# Mutating a nanobody against an Apea-like HEPN domain protein

The target is an Apea-like HEPN domain-containing protein from Saccharophagus degradans.

Target sequence: MKIYLSCYKCNHQKKYPSTLVDNGIYELACENGHKISICLQQTKFEQLYEISLNAIIDGYFREAVASMNAAIERFYEFYIEFVMTENKRGDTFDDVWKRVSSQSERQLGAYIFLYTLKNNRIPPLLSNNKVSFRNSVVHEGEFPTADKTTDFCKSATDVIVPVLKEMKGEWDIFRAVRIRDMTEKYGAPSLNEDVQLESPISCLEAIENGATFEQTLKMLASMRNA

Starting nanobody, numbered sequentially along the chain: QVQLQESGGGLVQAGGSLRLSCAASEHTDNLAAVGWFRQAPGKEREFVAAINTRSGSTYYADSVKGRFTISRDNAKRTQYLQMSSLKPEDTAVYYCAASFLSNVRLLPKTAFYWGQGTQVTVSS

Predicted structure:
């Protein structure tokens, strides 16, 4: 997925193409000689979600399934950090996460137990059929149809959005985890006025606020054609 | 289904005032951004004003700053455009737009709902 950066010192007159980077900091040298740093105000699971929906629109269905699966796993990581931070264990999260992060089933197991401990119920999960479908696409090289891809991505959305809405009910903790991730994971200076902050589109925000998956995909497709 | 309905358009003399309203047909408490756009005959649709429904922050096109005021009554789920010191070049069809996304600077591209438009005609 391409992203487009602009220079605030040039009053955003020109768009410069870029690609997503893991540290979330983008260095721009505009044609007028300005050098600025840009921080995207977006979590990794949100970025992977955007990649998946853009892949659906472009007809890259295998890529859409793979990116959506990565979005779910990064969401589990974010949720585990959120619960540990809520229980005053945020400082140990990185060390604990290293013990489980190498295997997807360990990540899922930690997510299920922490969600169940906090909420006294099992979280929304992908069904066995959806897990088998994802495995056949990612590991066996199956060419998924548009309909099966869309159905998988809707199911993934139903895993993420209800839990994300619950987390945002604890806004102070949610924001603390998001800021910690931006400042620690990205290696940036303190988030301050010297770094240009950008808030890209979040399709998850739209769905949290009541849009359907279909409405959101239609909006995203329409925006790209404008 | 959610539909936006504009009202308050009409004919007014230059220097006059008009108040446009935009209401949703159903509960839309979670709409995060609302805005007004206009399109004159033979011209591209242009941004007029927008409001973030949660922060209350407002944004205006340079051509209407100081003359137009956007507001929202959250209890009525209605947005308003107060237009003052109207000029003939303000003649257009005015459209209400709404989004579930909070970044008002991305309207109209992020709009989920549009009204059908209301005609404003400013005579000299």
């Amino acid at each position: 997925m391409k992203i487009y950066l602009s220079c605030y010192k040039c009053n955003h007159q020109k768009k410069y193409p870029s690609t997503l980077v893991d540290n979330g900091i983008y260095e721009l040298a505009c044609e007028n000689g300005h050098k600025i740093s840009i921080c995207l105000q977006q979590t990794k699971f949100e970025q992977l979600y955007e990649i998946s929906l853009n892949a659906i629109i472009d007809g890259y269905f295998r890529e859409a399934v793979a990116s959506m699966n990565a979005a779910i796993e990064r969401f589990y990581e974010f949720y585990i950090e959120f619960v540990m931070t809520e229980n005053k264990r945020g400082d140990t999260f990185d060390d604990v996460w290293k013990r489980v992060s190498s295997q997807s089933e360990r990540q899922l197991g930690a997510y299920i137990f922490l969600y169940t401990l906090k909420n006294n119920r099992i979280p929304p999960l992908l069904s066995n059929n959806k897990v088998s479908f994802r495995n056949s696409v990612v590991h066996e090289g199956e060419f998924p149809t548009a309909d099966k891809t869309t159905d998988f991505c809707k199911s993934a959305t139903d895993v993420i959005v209800p839990v994300l809405k619950e987390m945002k009910g604890e806004w102070d903790i949610f924001r603390a985890v998001r800021i910690r991730d931006m400042t620690e994971k990205y290696g940036a200076p303190s988030l301050n006025e010297d770094v240009q902050l950008e808030s890209p589109i979040s399709c998850l925000e739209a769905i949290e606020n009541g849009a359907t998956f279909e409405q959101t995909l239609k909006m995203l497709a329409s925006m790209r054609n404008a | 289904q959610v539909q936006l309905q504009e009202s308050g358009g009409g004919l007014v003399q230059a220097g006059g005032s008009l108040r446009l309203s935009c209401a949703a047909s159903e509960h839309t408490d979670n709409l995060a951004a609302v805005g007004w756009f206009r399109q004159a005959p033979g011209k591209e649709r242009e941004f007029v004003a927008a409001i973030n429904t949660r922060s209350g922050s407002t944004y205006y096109a340079d051509s209407v700053k100081g003359r137009f005021t956007i507001s929202r009554d959250n209890a009525k789920r209605t947005q308003y455009l107060q237009m003052s010191s109207l000029k003939p070049e303000d003649t257009a069809v005015y459209y209400c737009a709404a989004s579930f996304l909070s970044n008002v600077r991305l309207l109209p591209k992020t709009a989920f709902y549009w009204g059908q438009g209301t005609q404003v005609t400013v005579s000299s």

All structures and effects described here are computed predictions, unverified by experiment.

## L101Y, R105Q and L106T

This CDR3 design is expected to be a much weaker binder than the starting nanobody, which remains the reference. Originally, L101 packs against target I201, E205, A206 and M219, L106 rests on target I201, and R105 grazes target H12. The mutant cannot be placed confidently on the target. Tyrosine may be too bulky at 101, but the mutations cannot be judged separately.

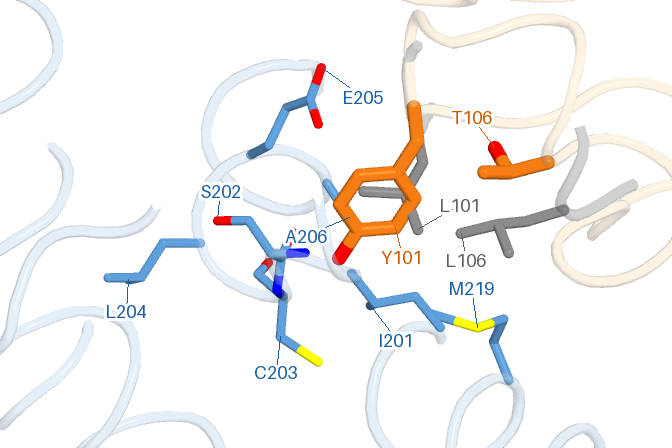
L101Y and L106T overlaid on the earlier pose near target I201, A206 and M219, with old side chains gray, new ones orange and target residues blue. Throughout, dashed lines are the polar contacts of just the one model drawn; the description keeps to bonds found in a majority of the models.

## L101N

L101N is expected to reduce affinity sharply and is dropped. No reliable binding mode emerges. Asparagine is close to leucine in size, so the likely problem is a polar amide facing the greasy target residues I201, A206 and M219.

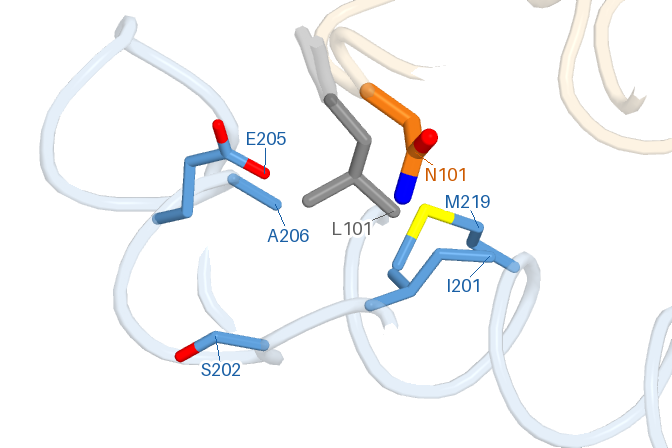
L101N near target I201, E205, A206 and M219.

## L101G

Glycine at 101 is also far inferior by the score, and leucine stays. The nanobody's placement is again uncertain. Removing the side chain probably leaves the same hydrophobic patch uncovered and loosens CDR3.

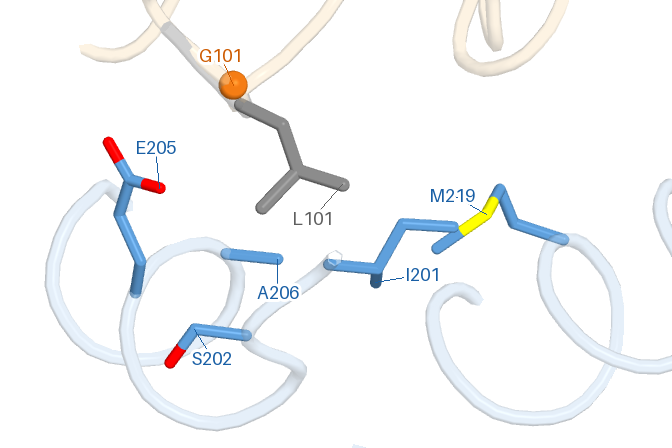
L101G overlaid on the earlier pose near target I201, A206 and M219.

## N30Y, R54S and F112T

Together, these mutations are expected to reduce affinity greatly and are discarded. In the reference, N30 in CDR1 touches target N209, and R54 in CDR2 hydrogen-bonds to it. F112 in CDR3 lies against target A206, A211, Q215, T216 and M219. The mutant has no dependable docked structure, and although losing the ring is a plausible cause, any of the mutations could contribute.

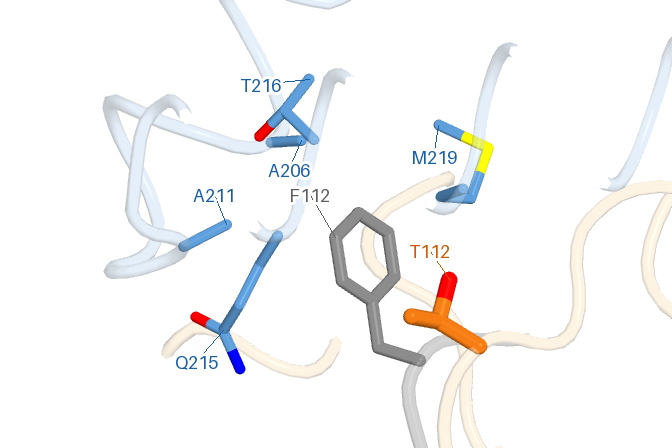
F112T overlaid on the earlier pose near target A211, Q215 and M219.

## L101I, R105Y and L106N

This design is expected to be a stronger binder and becomes the reference. I101 keeps leucine's contacts with target I201 and A206, trading E205 and M219 for S202. Y105 packs against target H12, which arginine only brushed, and its backbone hydrogen-bonds to target K15. N106 retains target I201 and also reaches K15.

Elsewhere, binder K109 loses target A226, while Y59 in CDR2 now packs on target N11 and hydrogen-bonds to the backbone of N11 and H12. The broader hold on this target loop may explain the gain, though no single mutation can be credited.

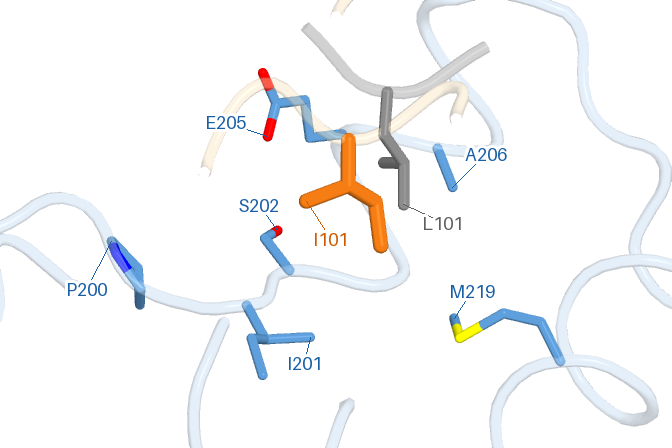
L101I near target I201, S202 and A206.

## F112L

A much weaker binder is expected from F112L, so it is set aside. Phenylalanine spans target A206, A211, Q215, T216 and M219, whereas leucine only skims Q215 and M219. New contacts from binder I101 and N106 do not compensate. Both side chains are hydrophobic, which suggests that this largely helical surface needs the ring's size and flat shape.

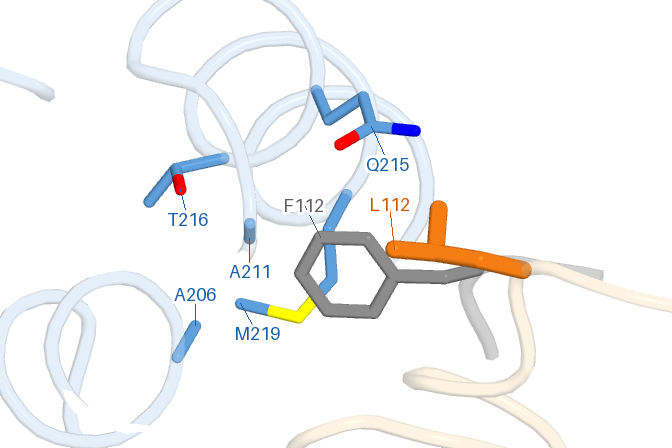
F112L near target A206, A211, Q215, T216 and M219.

## I101F

I101F is inferior by the score, and isoleucine stays. The ring keeps target I201, S202 and A206 and adds C203 and M223. However, binder F112 loses target A206, and binder T110 replaces K109 against target M223. The larger side chain may disturb its neighbors, so extra contacts need not mean a better fit.

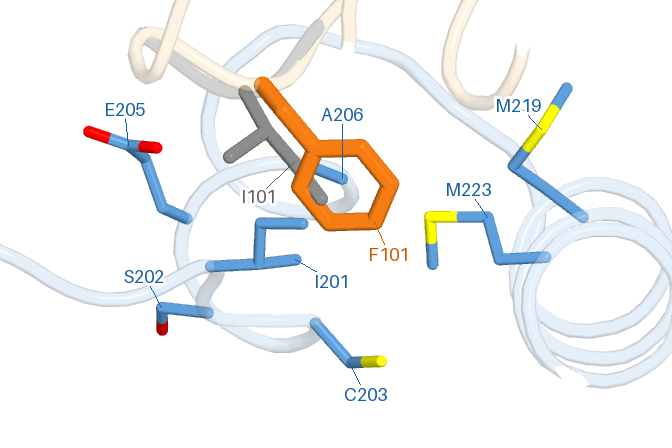
I101F near target I201, C203, A206 and M223.

## F100L

This CDR3 mutation is expected to reduce affinity substantially and is rejected. Leucine preserves the backbone hydrogen bond to target N209 and the packing on N209 and A211, but lacks phenylalanine's contacts with A206 and G210. Binder Y59 also loses its bonds to target N11 and H12, while I101 and K109 gain contacts. A flat ring probably covers the small target residues better and helps seat the whole nanobody.

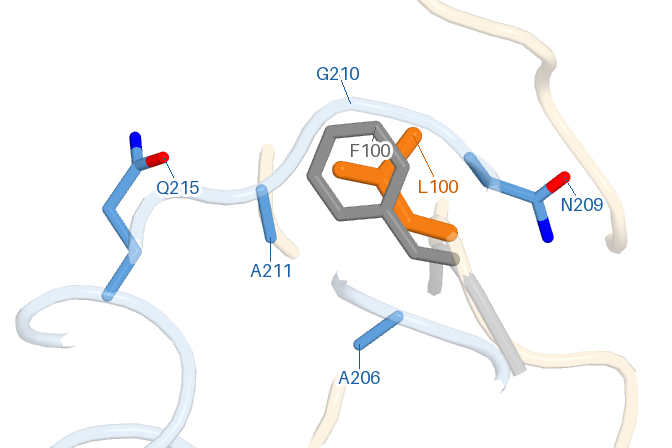
F100L near target A206, N209, G210 and A211.

## T110Y

By the score, T110Y in CDR3 is far inferior, so threonine is kept. Threonine touches target I201, and tyrosine extends to M219 and M223 as well. Binder N106 gains a hydrogen bond to target K15, but Y59 loses target H12. The bulky ring may shift the nanobody at the expense of that loop.

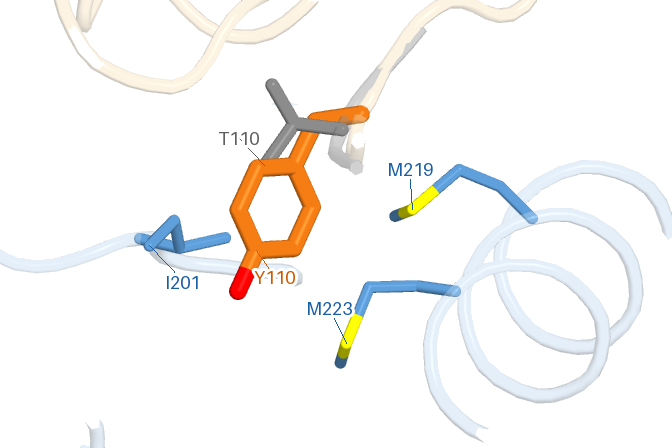
T110Y near target I201, M219 and M223.

## K109R

K109R in CDR3 is expected to enhance affinity and joins the reference. Both side chains are long and positively charged, and both pack on target M223. Binder Y59 even loses its hydrogen bond to the backbone of target H12, so the contacts do not explain the gain.

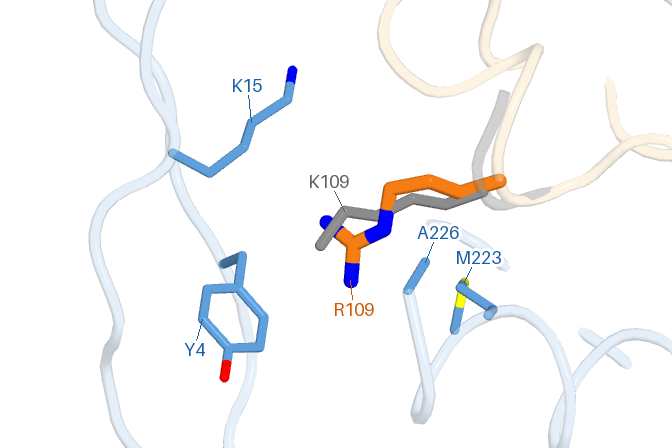
K109R near target Y4, K15, M223 and A226.

## S55G

Predicted affinity is essentially unchanged by S55G, and the reference keeps serine. Neither residue makes lasting contact with the target from this CDR2 position, which fits the neutral result.

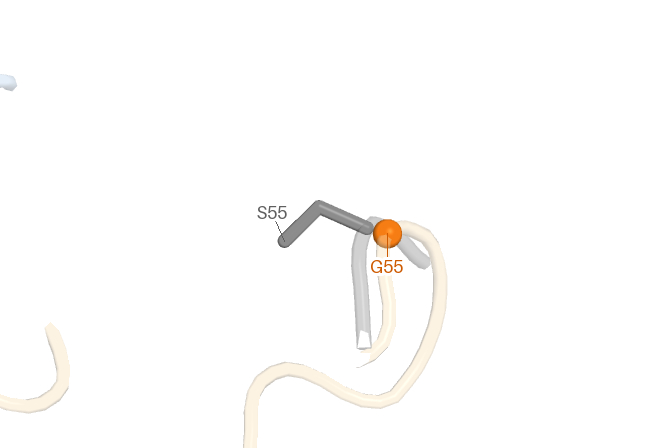
S55G, with no target residue close enough to draw.

## P108E

The P108E design is superior by the score and becomes the reference. Neither proline nor glutamate engages the target consistently, so contacts offer no explanation. Freeing the CDR3 backbone from proline's ring, or adding a negative charge, might help indirectly.

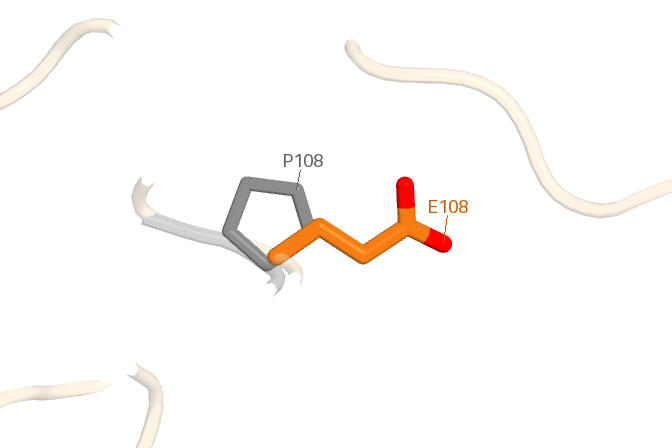
P108E, with no target residue near enough to show.

## R54K, F100Y and I101L

These conservative mutations are expected to give a weaker binder and are not kept. K54 only grazes target N209, losing arginine's hydrogen bond, while Y100 reproduces phenylalanine's contacts. L101 keeps target A206 but exchanges I201 and S202 for E205 and M219. Binder T110 gains target M219, and framework residue D62 stops packing on target N11. The lost hydrogen bond may matter, but its effect is not isolated.

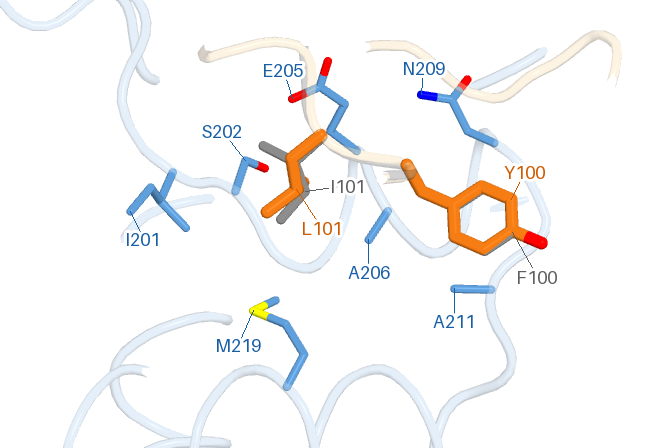
F100Y and I101L near target I201, A206, N209 and M219.

## Y105T, R109K and T110R

A large reduction in affinity is expected from this combination, and the reference stands. T105 gives up tyrosine's packing on target H12 and its backbone bond to K15. K109 keeps target M223 and adds A226. R110 leaves target I201 to touch M223 and hydrogen-bond to the P200 backbone. Binder Y59 also detaches from target N11 and H12. Releasing that loop is a likely cost, although the mutations' shares are unknown.

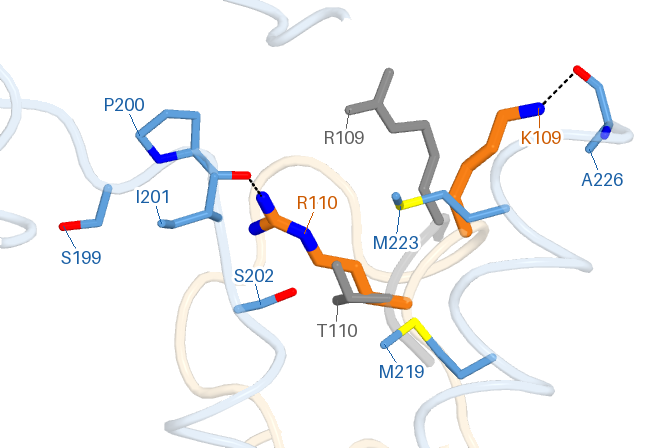
R109K and T110R near target P200, I201, M223 and A226.

## Y59G

Y59G is expected to be a far weaker binder, so tyrosine stays. Its ring packs on target N11 and H12, and it hydrogen-bonds to the N11 backbone. Glycine keeps none of this, and new contacts from binder I101 and N106 do not make up for it. This supports the inference that the target loop is an important anchor.

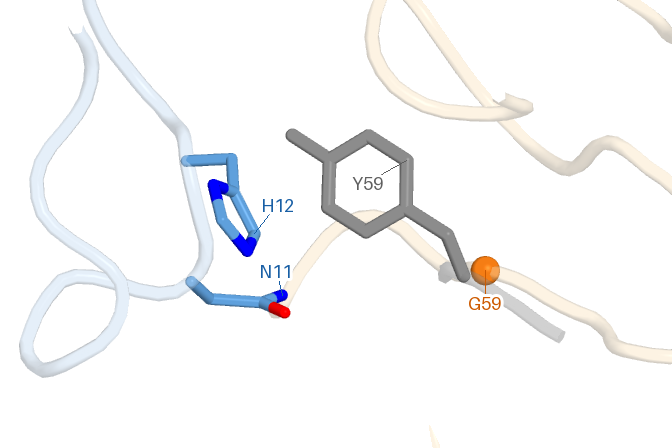
Y59G near target N11 and H12.

## D29T

D29T in CDR1 is about level with the reference by the score and is not adopted. Aspartate has no persistent target contact, and threonine just brushes target N209, apparently too lightly to matter.

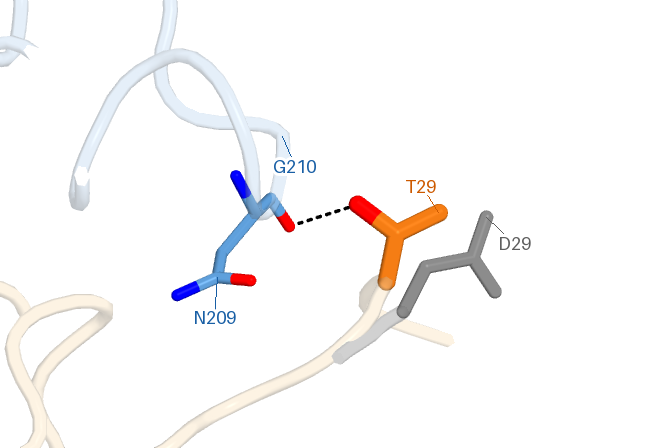
D29T near target N209 and G210.

## D29E, F100R and I101F

This design is expected to reduce affinity severely, leaving the reference unchanged. The mutant has no trustworthy placement on the target. D29 lies outside the interface, but F100 and I101 cover target I201, A206 and neighboring residues. I101F was unfavorable alone, and a charged arginine at 100 probably adds to the cost.

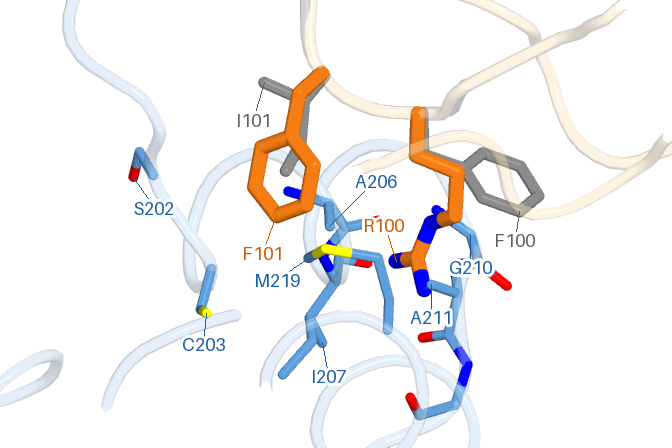
F100R and I101F overlaid on the earlier pose near target S202, A206, G210 and A211.

## The final design

The best design carries L101I, R105Y, L106N, P108E and K109R. It is expected to be a much stronger binder than the starting nanobody, and its interface is modelled with confidence.

Final sequence: QVQLQESGGGLVQAGGSLRLSCAASEHTDNLAAVGWFRQAPGKEREFVAAINTRSGSTYYADSVKGRFTISRDNAKRTQYLQMSSLKPEDTAVYYCAASFISNVYNLERTAFYWGQGTQVTVSS

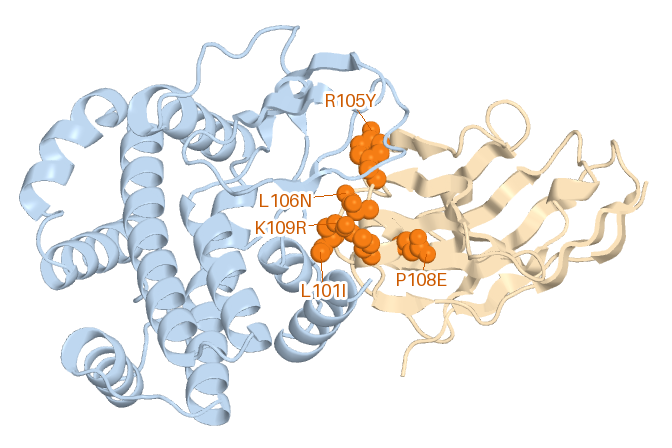
The final complex, with the target pale blue, the binder pale orange and the side chains that differ from the start shown as orange spheres.

## What this target wants from a binder

The predictions favor aromatic rings at binder positions 100 and 112, covering target A206, A211 and their neighbors. Position 101 suits a medium-sized aliphatic residue, such as isoleucine, against target I201 and A206. Threonine at 110 and arginine at 109 are favored beside target I201 and M223, respectively.

The target loop from N11 to K15 provides another anchor. Tyrosine is favored there at binder position 59, supported by Y60, D62, Y105 and N106. The best design also retains hydrogen bonds from binder R54, S102, N103 and Y113 to target N209, E205, S199 and Q215, respectively, though none is tested alone. Away from the interface, glutamate is preferred to proline at 108, while the single mutations at 29 and 55 make little difference.

The predictions argue against leucine at 100 or 112, asparagine, glycine or a ring at 101, bulk at 110, and removing the side chain at 59.